Editing a minibinder against a SiaC family protein

The target was a SiaC family regulatory phosphoprotein domain-containing protein from unclassified Bacteroides.

Target sequence: MEILQIPEKNHTPRILLDPGAGIFEFEGISLPEDLFAFYMPVLEWLDAYLAAIRKVENQFSFPAPKVSFKMTYYNSGSVRMLIFILQKLRMIADIQTDTVIDWYYEEEDLHILENGKDLAELTGVTFQFKVLKD

Starting binder sequence: KTLREKLVEIAQEDADFAKKVLDSGNATDKQIEALTFINQLLVFLNEKMEEEKANSSDEEDLAFANRVLDLIEQFFSAYAQIMAAQ

Structure prediction before any mutation:
């Protein structure tokens, strides 16, 4: 599978999906003008990844991903896409049981922490919650 | 905003979008794709809101779940009519 890289823009997050390194990163602000156009490639990539790991009995081709969410702001439309992404990550974690999913928040922004807890309850994902120190 | 507030906003926006497409009488392929993805989310949320109703006696929890379920029903009604016209 090819690496998916989406550079950070003023109103859209940086996204890295590197299956060979086992690194999935979501960082920044999510206010895309066309929500589906921005996120469709991400959702399609994750579906292809799921299909690939289901075919591989021992999963030797893909290390269990270390996933990080360093989101600082996102609108309600983007929450819709986060829910889809988290559902796919839960399915990945059910197959690749060493998957780690980090949810970062700033000490002064406990709303992001609480949103992460609520999203975990909603989707069944287990987060490791981490403080951003920058 | 809390996740509950965001979920109400999502359900409202999706119901409004489906109604707008239905009222136009002419759904584009891109709109059908969007509605199909939205339907998948709202089926999931519908299940979660029904669980909330079944598992809570708290009036605020029940009001929240019922509000979201009402909006989802509006979406499903419009979506069914749009898809029947395809």
């Amino acid at each position: 599978m090819e690496i998916l890289q989406i550079p950070e823009k003023n109103h859209t997050p940086r996204i890295l999906l590197d299956p060979g390194a086992g690194i999935f990163e979501f960082e920044g602000i999510s206010l895309p003008e066309d929500l589906f156009a921005f996120y469709m490639p991400v959702l399609e990539w994750l579906d292809a990844y799921l299909a690939a790991i289901r075919k591989v009995e021992n999963q030797f081709s893909f290390p269990a991903p270390k996933v990080s969410f360093k989101m600082t702001y996102y609108n309600s439309g983007s929450v819709r896409m986060l829910i889809f992404i988290l559902q796919k990550l839960r399915m990945i974690a059910d197959i690749q049981t060493d998957t780690v999913i980090d949810w970062y928040y700033e000490e002064e922004d406990l709303h992001i922490l609480e949103n992460g807890k609520d999203l975990a309850e909603l989707t069944g994902v287990t987060f490791q919650f981490k403080v951003l120190k920058d | 905003k809390t996740l509950r507030e965001k979920l109400v906003e999502i359900a409202q926006e999706d119901a409004d979008f489906a109604k707008k497409v239905l009222d136009s009488g002419n759904a584009t392929d891109k709109q059908i794709e969007a509605l199909t993805f939205i339907n998948q989310l709202l089926v999931f949320l519908n299940e979660k809101m029904e669980e909330e109703k079944a598992n809570s006696s708290d009036e605020e929890d029940l009001a929240f779940a019922n509000r979201v379920l009402d909006l989802i029903e509006q979406f499903f009604s419009a979506y069914a009519q749009i898809m029947a016209a395809q």

All structures and binding effects described here were computed, and none should be taken as an experimental measurement.

In the first design, Leu3His and Leu41Phe together sharply lowered predicted binding. In the parent, meaning the best design so far, binder Leu3 in helix 1 lay against target Asp118 and Leu119, and Leu41 in helix 2 against target Arg80, Ile83 and Phe84. The edited binder could not be placed reliably. Added polarity at position 3 or added bulk at 41 could have been responsible.

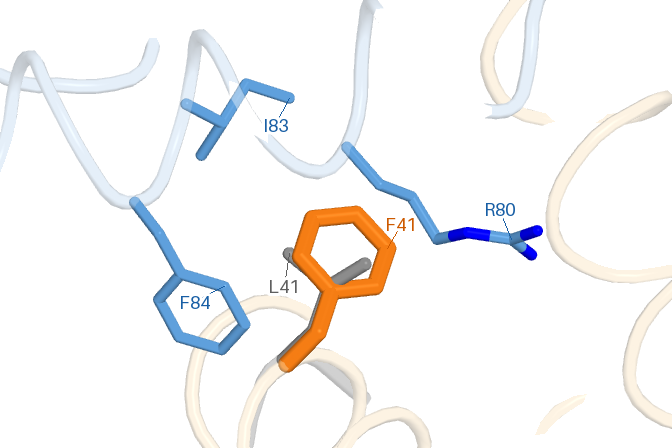
Leu41Phe, with the old side chain in gray, the new one in orange, and target Arg80, Ile83 and Phe84 in blue. Dashes in these pictures mark polar contacts in a single prediction; the discussion ignores those that don't recur across predictions.

With Phe44Gln, the binder was expected to bind far less avidly. The phenylalanine, in helix 2, had rested on target Ile83 and Leu122, and no dependable complex emerged without it. A polar amide was probably a poor partner for these two aliphatic side chains.

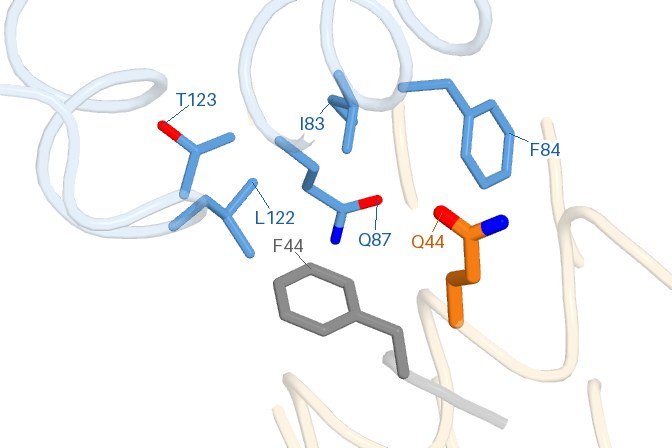
Phe44Gln beside target Ile83, Phe84, Gln87, Leu122 and Thr123.

When Phe44Glu was introduced into the parent, modelled binding was greatly weakened. The binder's placement was again uncertain. Burying a carboxylate against target Ile83 and Leu122 would strip it of water with little compensation, so this result also suggested a need for a hydrophobic residue.

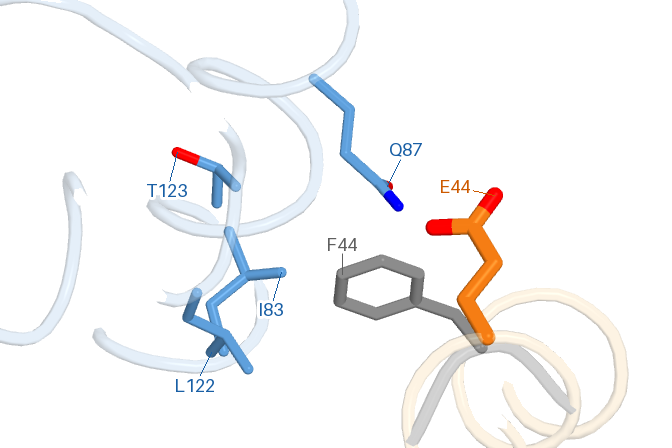
Phe44Glu, laid onto the parent's pose, with target Ile83, Gln87, Leu122 and Thr123.

Once Lys48Val was in the sequence, predicted affinity was lower. Binder Lys48, further along helix 2, had leaned on target Leu122, presumably through its long hydrocarbon stem. Valine is shorter and less suited to a helix, but the modelled complex was too uncertain to show whether either mattered.

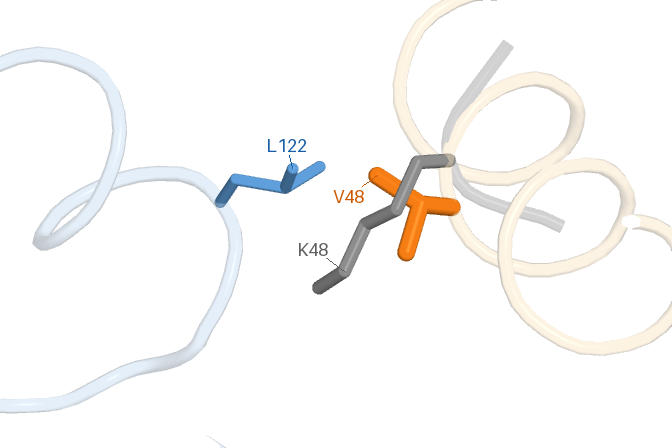
Lys48Val next to target Leu122.

Once Phe37Pro and Ile38Trp were made, the binder was predicted to grip the target far more tightly, and this design became the parent. Both helix 2 positions kept their contact with target Phe36. Position 37 exchanged target Met40 for Phe84, while the tryptophan also reached target Arg80. Elsewhere, binder Glu13 replaced Glu9 in hydrogen bonding to target Ser76, and binder Gln40 left target Phe84. A broad indole ring can suit both aromatic and arginine neighbors, although neither edit could be credited alone.

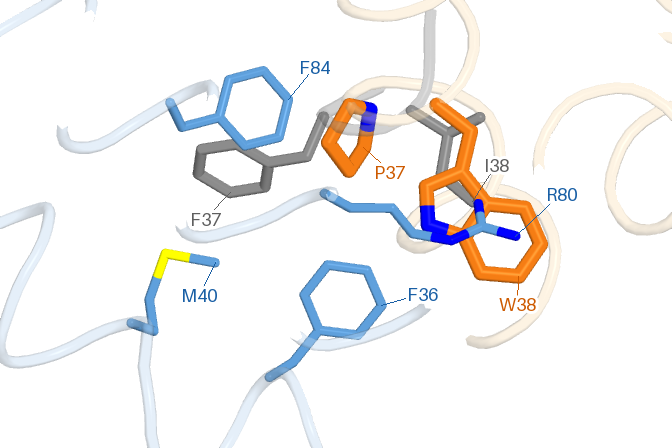
Phe37Pro and Ile38Trp with target Phe36, Met40, Arg80 and Phe84.

In the next design, Glu13Met with Phe44Leu lowered computed binding steeply. Binder Glu13 in helix 1 had made a hydrogen bond to target Ser76 and a salt bridge to Arg80, while binder Phe44 covered target Ile83 and Leu122. No reliable arrangement was found for the variant. It lacked both a charge and an aromatic ring, and their effects could not be separated.

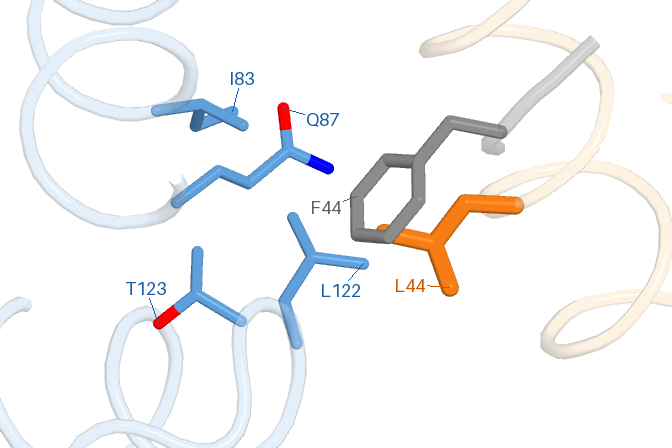
Phe44Leu near target Ile83, Gln87, Leu122 and Thr123.

With Glu9Phe and Leu41Met, the binder was predicted to bind much less avidly. Binder Glu9 had only grazed target Ser76, whereas Leu41 sat among target Arg80, Ile83 and Phe84. Losing the fit of that branched side chain was a plausible cause, but with two edits and no trustworthy complex, this remained a guess.

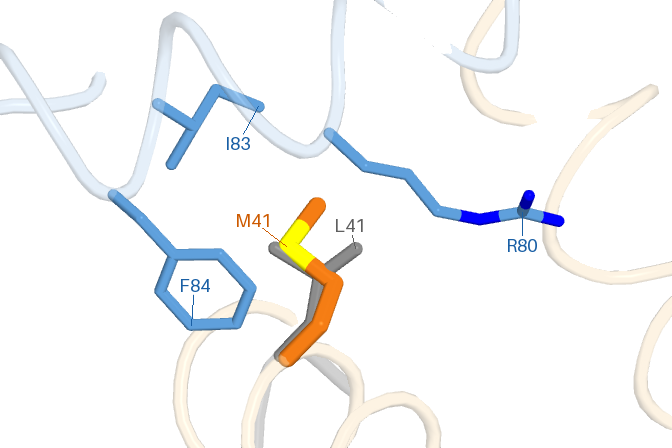
Leu41Met among target Arg80, Ile83 and Phe84.

When Lys48Val was introduced again, now into the parent carrying Pro37 and Trp38, predicted binding was severely weakened. Valine touched target Leu122 just as lysine had, so the contacts did not explain the loss. The low helix propensity of valine would fit both attempts.

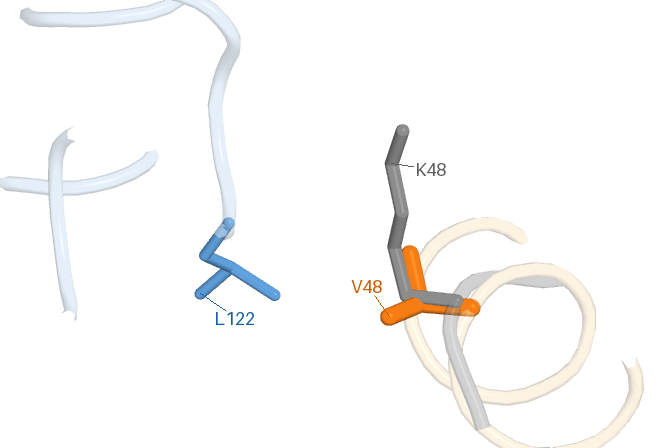
Lys48Val beside target Leu122.

Once Ile10Arg was in the sequence, computed affinity was far lower. Binder Ile10 in helix 1 had nestled against target Ser76, Val79 and Arg80, and the variant had no well-defined position on the target. Arginine probably spoiled the nonpolar fit while bringing a positive charge close to that of target Arg80.

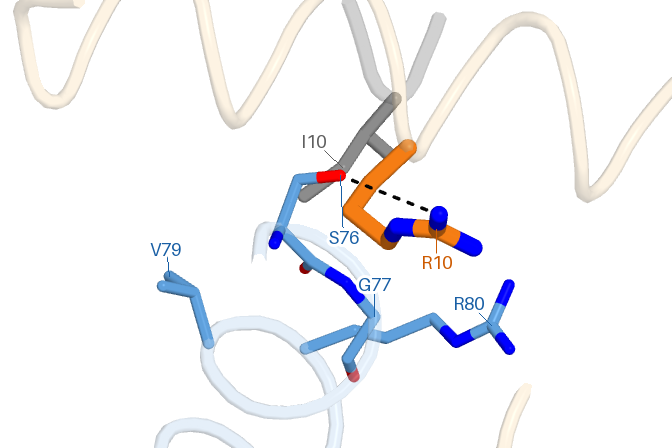
Ile10Arg with target Ser76, Gly77, Val79 and Arg80.

Once Trp38Tyr was made, the binder was expected to hold the target more loosely than the parent did. Tyrosine still met target Phe36 and Arg80, but binder Glu13 lost its bonds to target Ser76 and Arg80. Binder Glu9 and Gln40 regained their original contacts with target Ser76 and Phe84, respectively. The smaller ring may have let the binder settle differently.

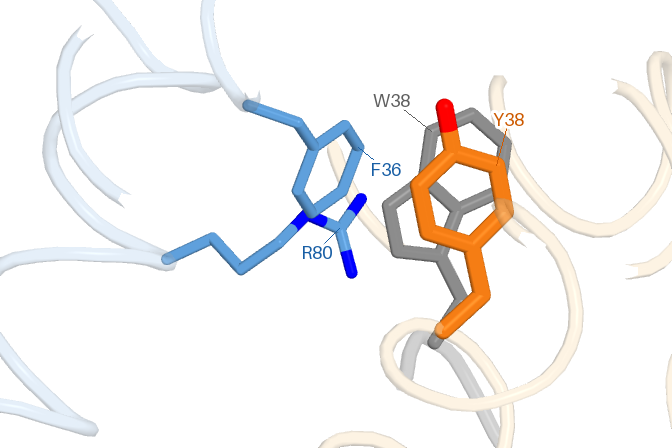
Trp38Tyr against target Phe36 and Arg80.

The edit Lys1His kept predicted binding about steady and was not retained. Both residues, in the binder's N-terminal loop, merely brushed target Asn115, which probably left the side chain little to contribute. New contacts from binder Lys6 to target Tyr74 and from binder Ile10 to target Arg80 brought no evident benefit.

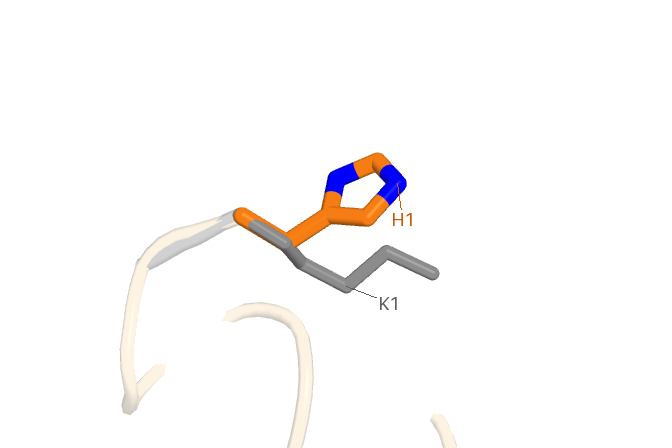
Lys1His, with no target residue near enough to be drawn.

With Lys6His, the binder was predicted to bind more avidly, and the edit was carried forward. The helix 1 lysine had touched target Val79 and hydrogen bonded to the backbone of Tyr74. Histidine lay against target Asn75, Ser76 and Val79 and hydrogen bonded to Ser76, suggesting that a compact ring suited this junction of loop and helix. Binder Lys1 gained a backbone hydrogen bond with target Asn115, and binder Glu9 a hydrogen bond to target Ser76. The gain came even though binder Glu13 lost its bonds to target Ser76 and Arg80.

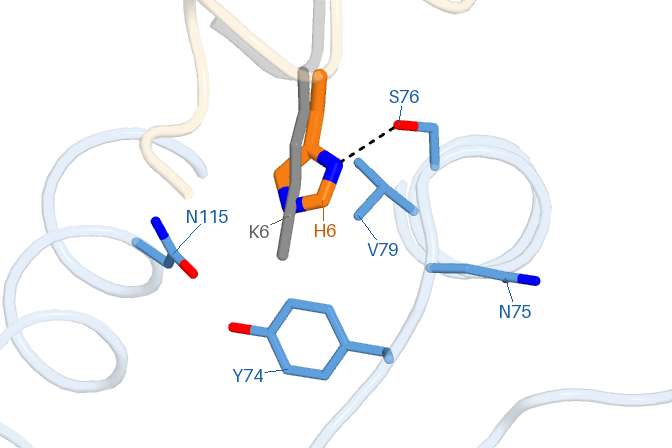
Lys6His with target Tyr74, Asn75, Ser76, Val79 and Asn115.

When Lys1Met and Phe44Leu were introduced into this new parent, modelled binding was weakened. Position 1 kept its backbone hydrogen bond with target Asn115, but Leu44 lost target Ile83 and held only Leu122. Binder Ala34 and Pro37 also parted from target Phe36. These changes pointed toward position 44 without isolating it.

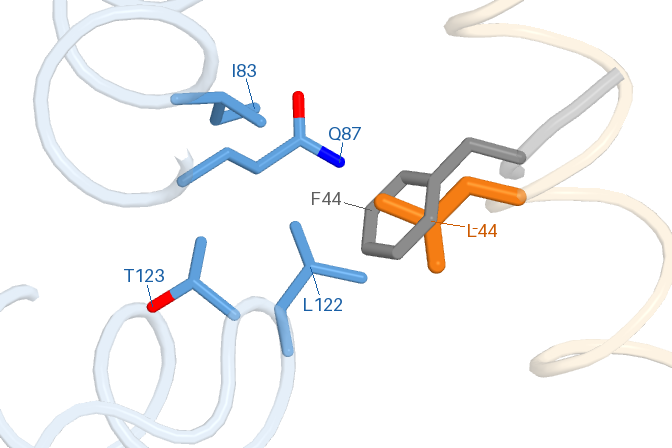
Phe44Leu beside target Ile83, Gln87, Leu122 and Thr123.

Once Leu3Tyr and Phe44Leu were in the sequence, predicted affinity was much lower. Binder Leu3 had spanned target Asp118, Leu119 and Leu122. Tyrosine kept Asp118 and made a backbone hydrogen bond with target Asn115, but lost both leucines, while binder Leu44 again lost target Ile83. Together the edits probably left this hydrophobic patch poorly covered.

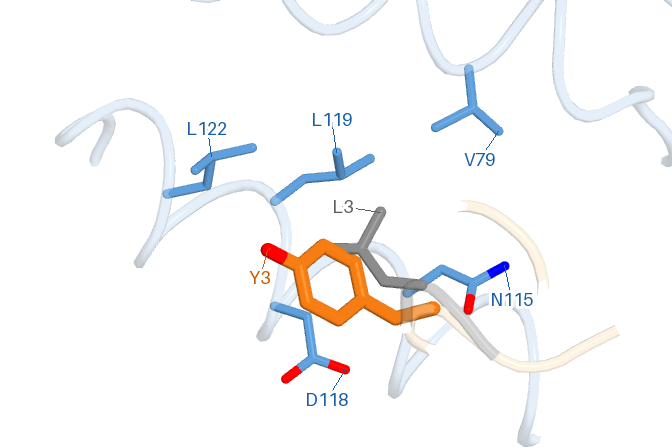
Leu3Tyr with target Val79, Asn115, Asp118, Leu119 and Leu122.

Once Trp38Asp was made, the modelled grip was about as tight as the parent's, and tryptophan was kept. In this parent the indole touched target Phe36, Arg80, Met81 and Phe84. Aspartate instead formed a salt bridge to Arg80, while binder Pro37 gained target Phe84 and binder Ala34 lost target Phe36. Charge pairing apparently made up for the lost packing, an option that neutral tyrosine had lacked.

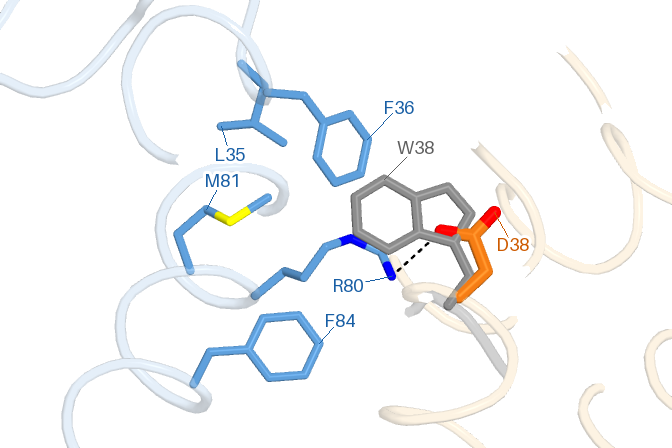
Trp38Asp among target Leu35, Phe36, Arg80, Met81 and Phe84.

On its own, Phe44Leu lowered predicted binding. Where phenylalanine had pressed on target Ile83 and Leu122, leucine only skimmed them and Gln87. Binder Ala34 also lost target Phe36, and binder Trp38 lost target Phe84. Hydrophobicity alone thus seemed insufficient without the reach of the ring. The larger loss when Leu3Tyr accompanied this edit implied that the tyrosine had carried its own cost.

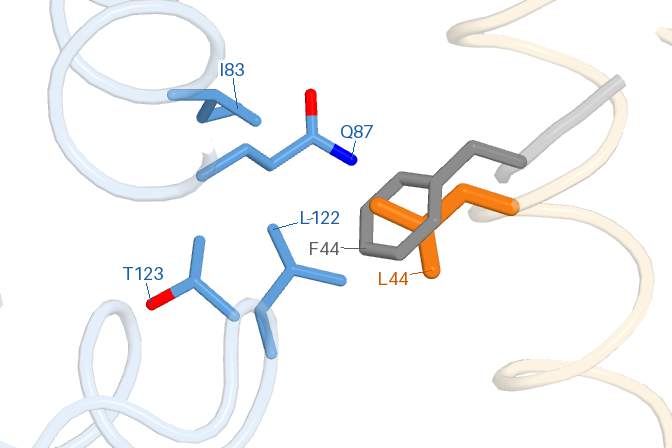
Phe44Leu with target Ile83, Gln87, Leu122 and Thr123.

With His6Phe, the binder was expected to bind more avidly, and this design became the parent. Phenylalanine gave up the hydrogen bond to target Ser76 but kept packing against Asn75, Ser76 and Val79 and added Tyr74. Binder Glu13 recovered its bonds to target Ser76 and Arg80, and binder Ile10 gained a backbone hydrogen bond with Arg80. Target Ser76 lost its hydrogen bond with binder Glu9 and its packing with Ile10. Across lysine, histidine and phenylalanine, ring packing appeared to matter more than a hydrogen bond from position 6.

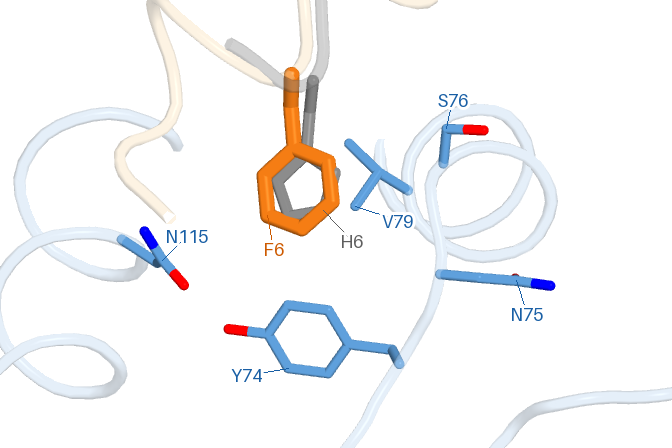
His6Phe with target Tyr74, Asn75, Ser76, Val79 and Asn115.

When Leu3Ala was introduced into the parent, computed binding was weakened. Like tyrosine, alanine kept target Asp118 and made a backbone hydrogen bond with Asn115, but lost Leu119 and Leu122. Binder Phe44 also lost contact with target Gln87. Since both a larger and a smaller residue had missed the target leucines, position 3 appeared to depend on shape.

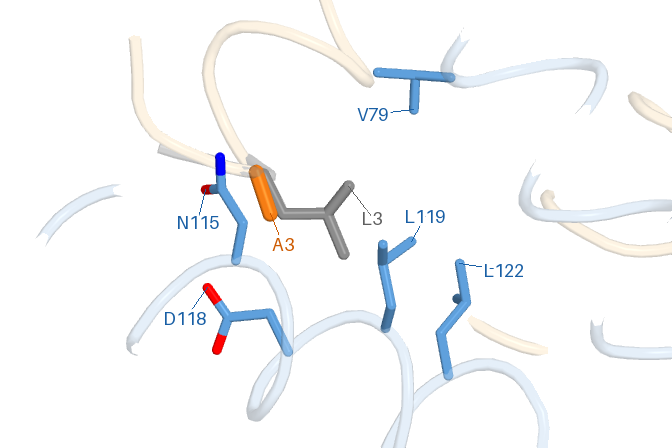
Leu3Ala near target Val79, Asn115, Asp118, Leu119 and Leu122.

The best design overall carried Lys6Phe, Phe37Pro and Ile38Trp. Its interface was modelled with confidence, and it was predicted to bind far better than the starting binder.

Final binder sequence: KTLREFLVEIAQEDADFAKKVLDSGNATDKQIEALTPWNQLLVFLNEKMEEEKANSSDEEDLAFANRVLDLIEQFFSAYAQIMAAQ

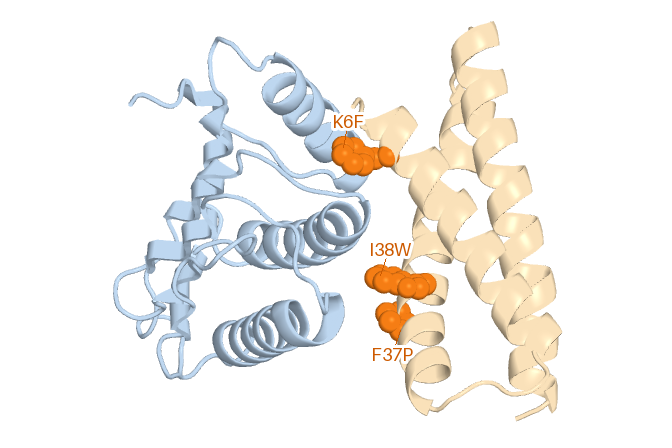
The final complex, with the target in pale blue, the binder in pale orange, and the side chains from Lys6Phe, Phe37Pro and Ile38Trp as orange spheres.

Taken together, the predictions favored two binder helices presenting closely fitted hydrophobic side chains. On helix 1, they favored leucine at position 3 against target Leu119 and Leu122, a ring at 6, preferably phenylalanine, beside target Tyr74 and Val79, and isoleucine at 10 against target Val79 and Arg80. Binder Glu13 and Asp14 paired with that arginine, although neither was edited alone.

On helix 2, the predictions favored Pro37 together with Trp38 near target Phe36, Arg80 and Phe84, with aspartate a comparable choice at 38, and phenylalanine at 44 across target Ile83 and Leu122. Binder Lys48 and, less certainly, Leu41 were best left in place. The changes to avoid were a polar or smaller residue at 44, alanine or tyrosine at 3, tyrosine at 38, valine at 48, and a positive charge at 10 facing target Arg80.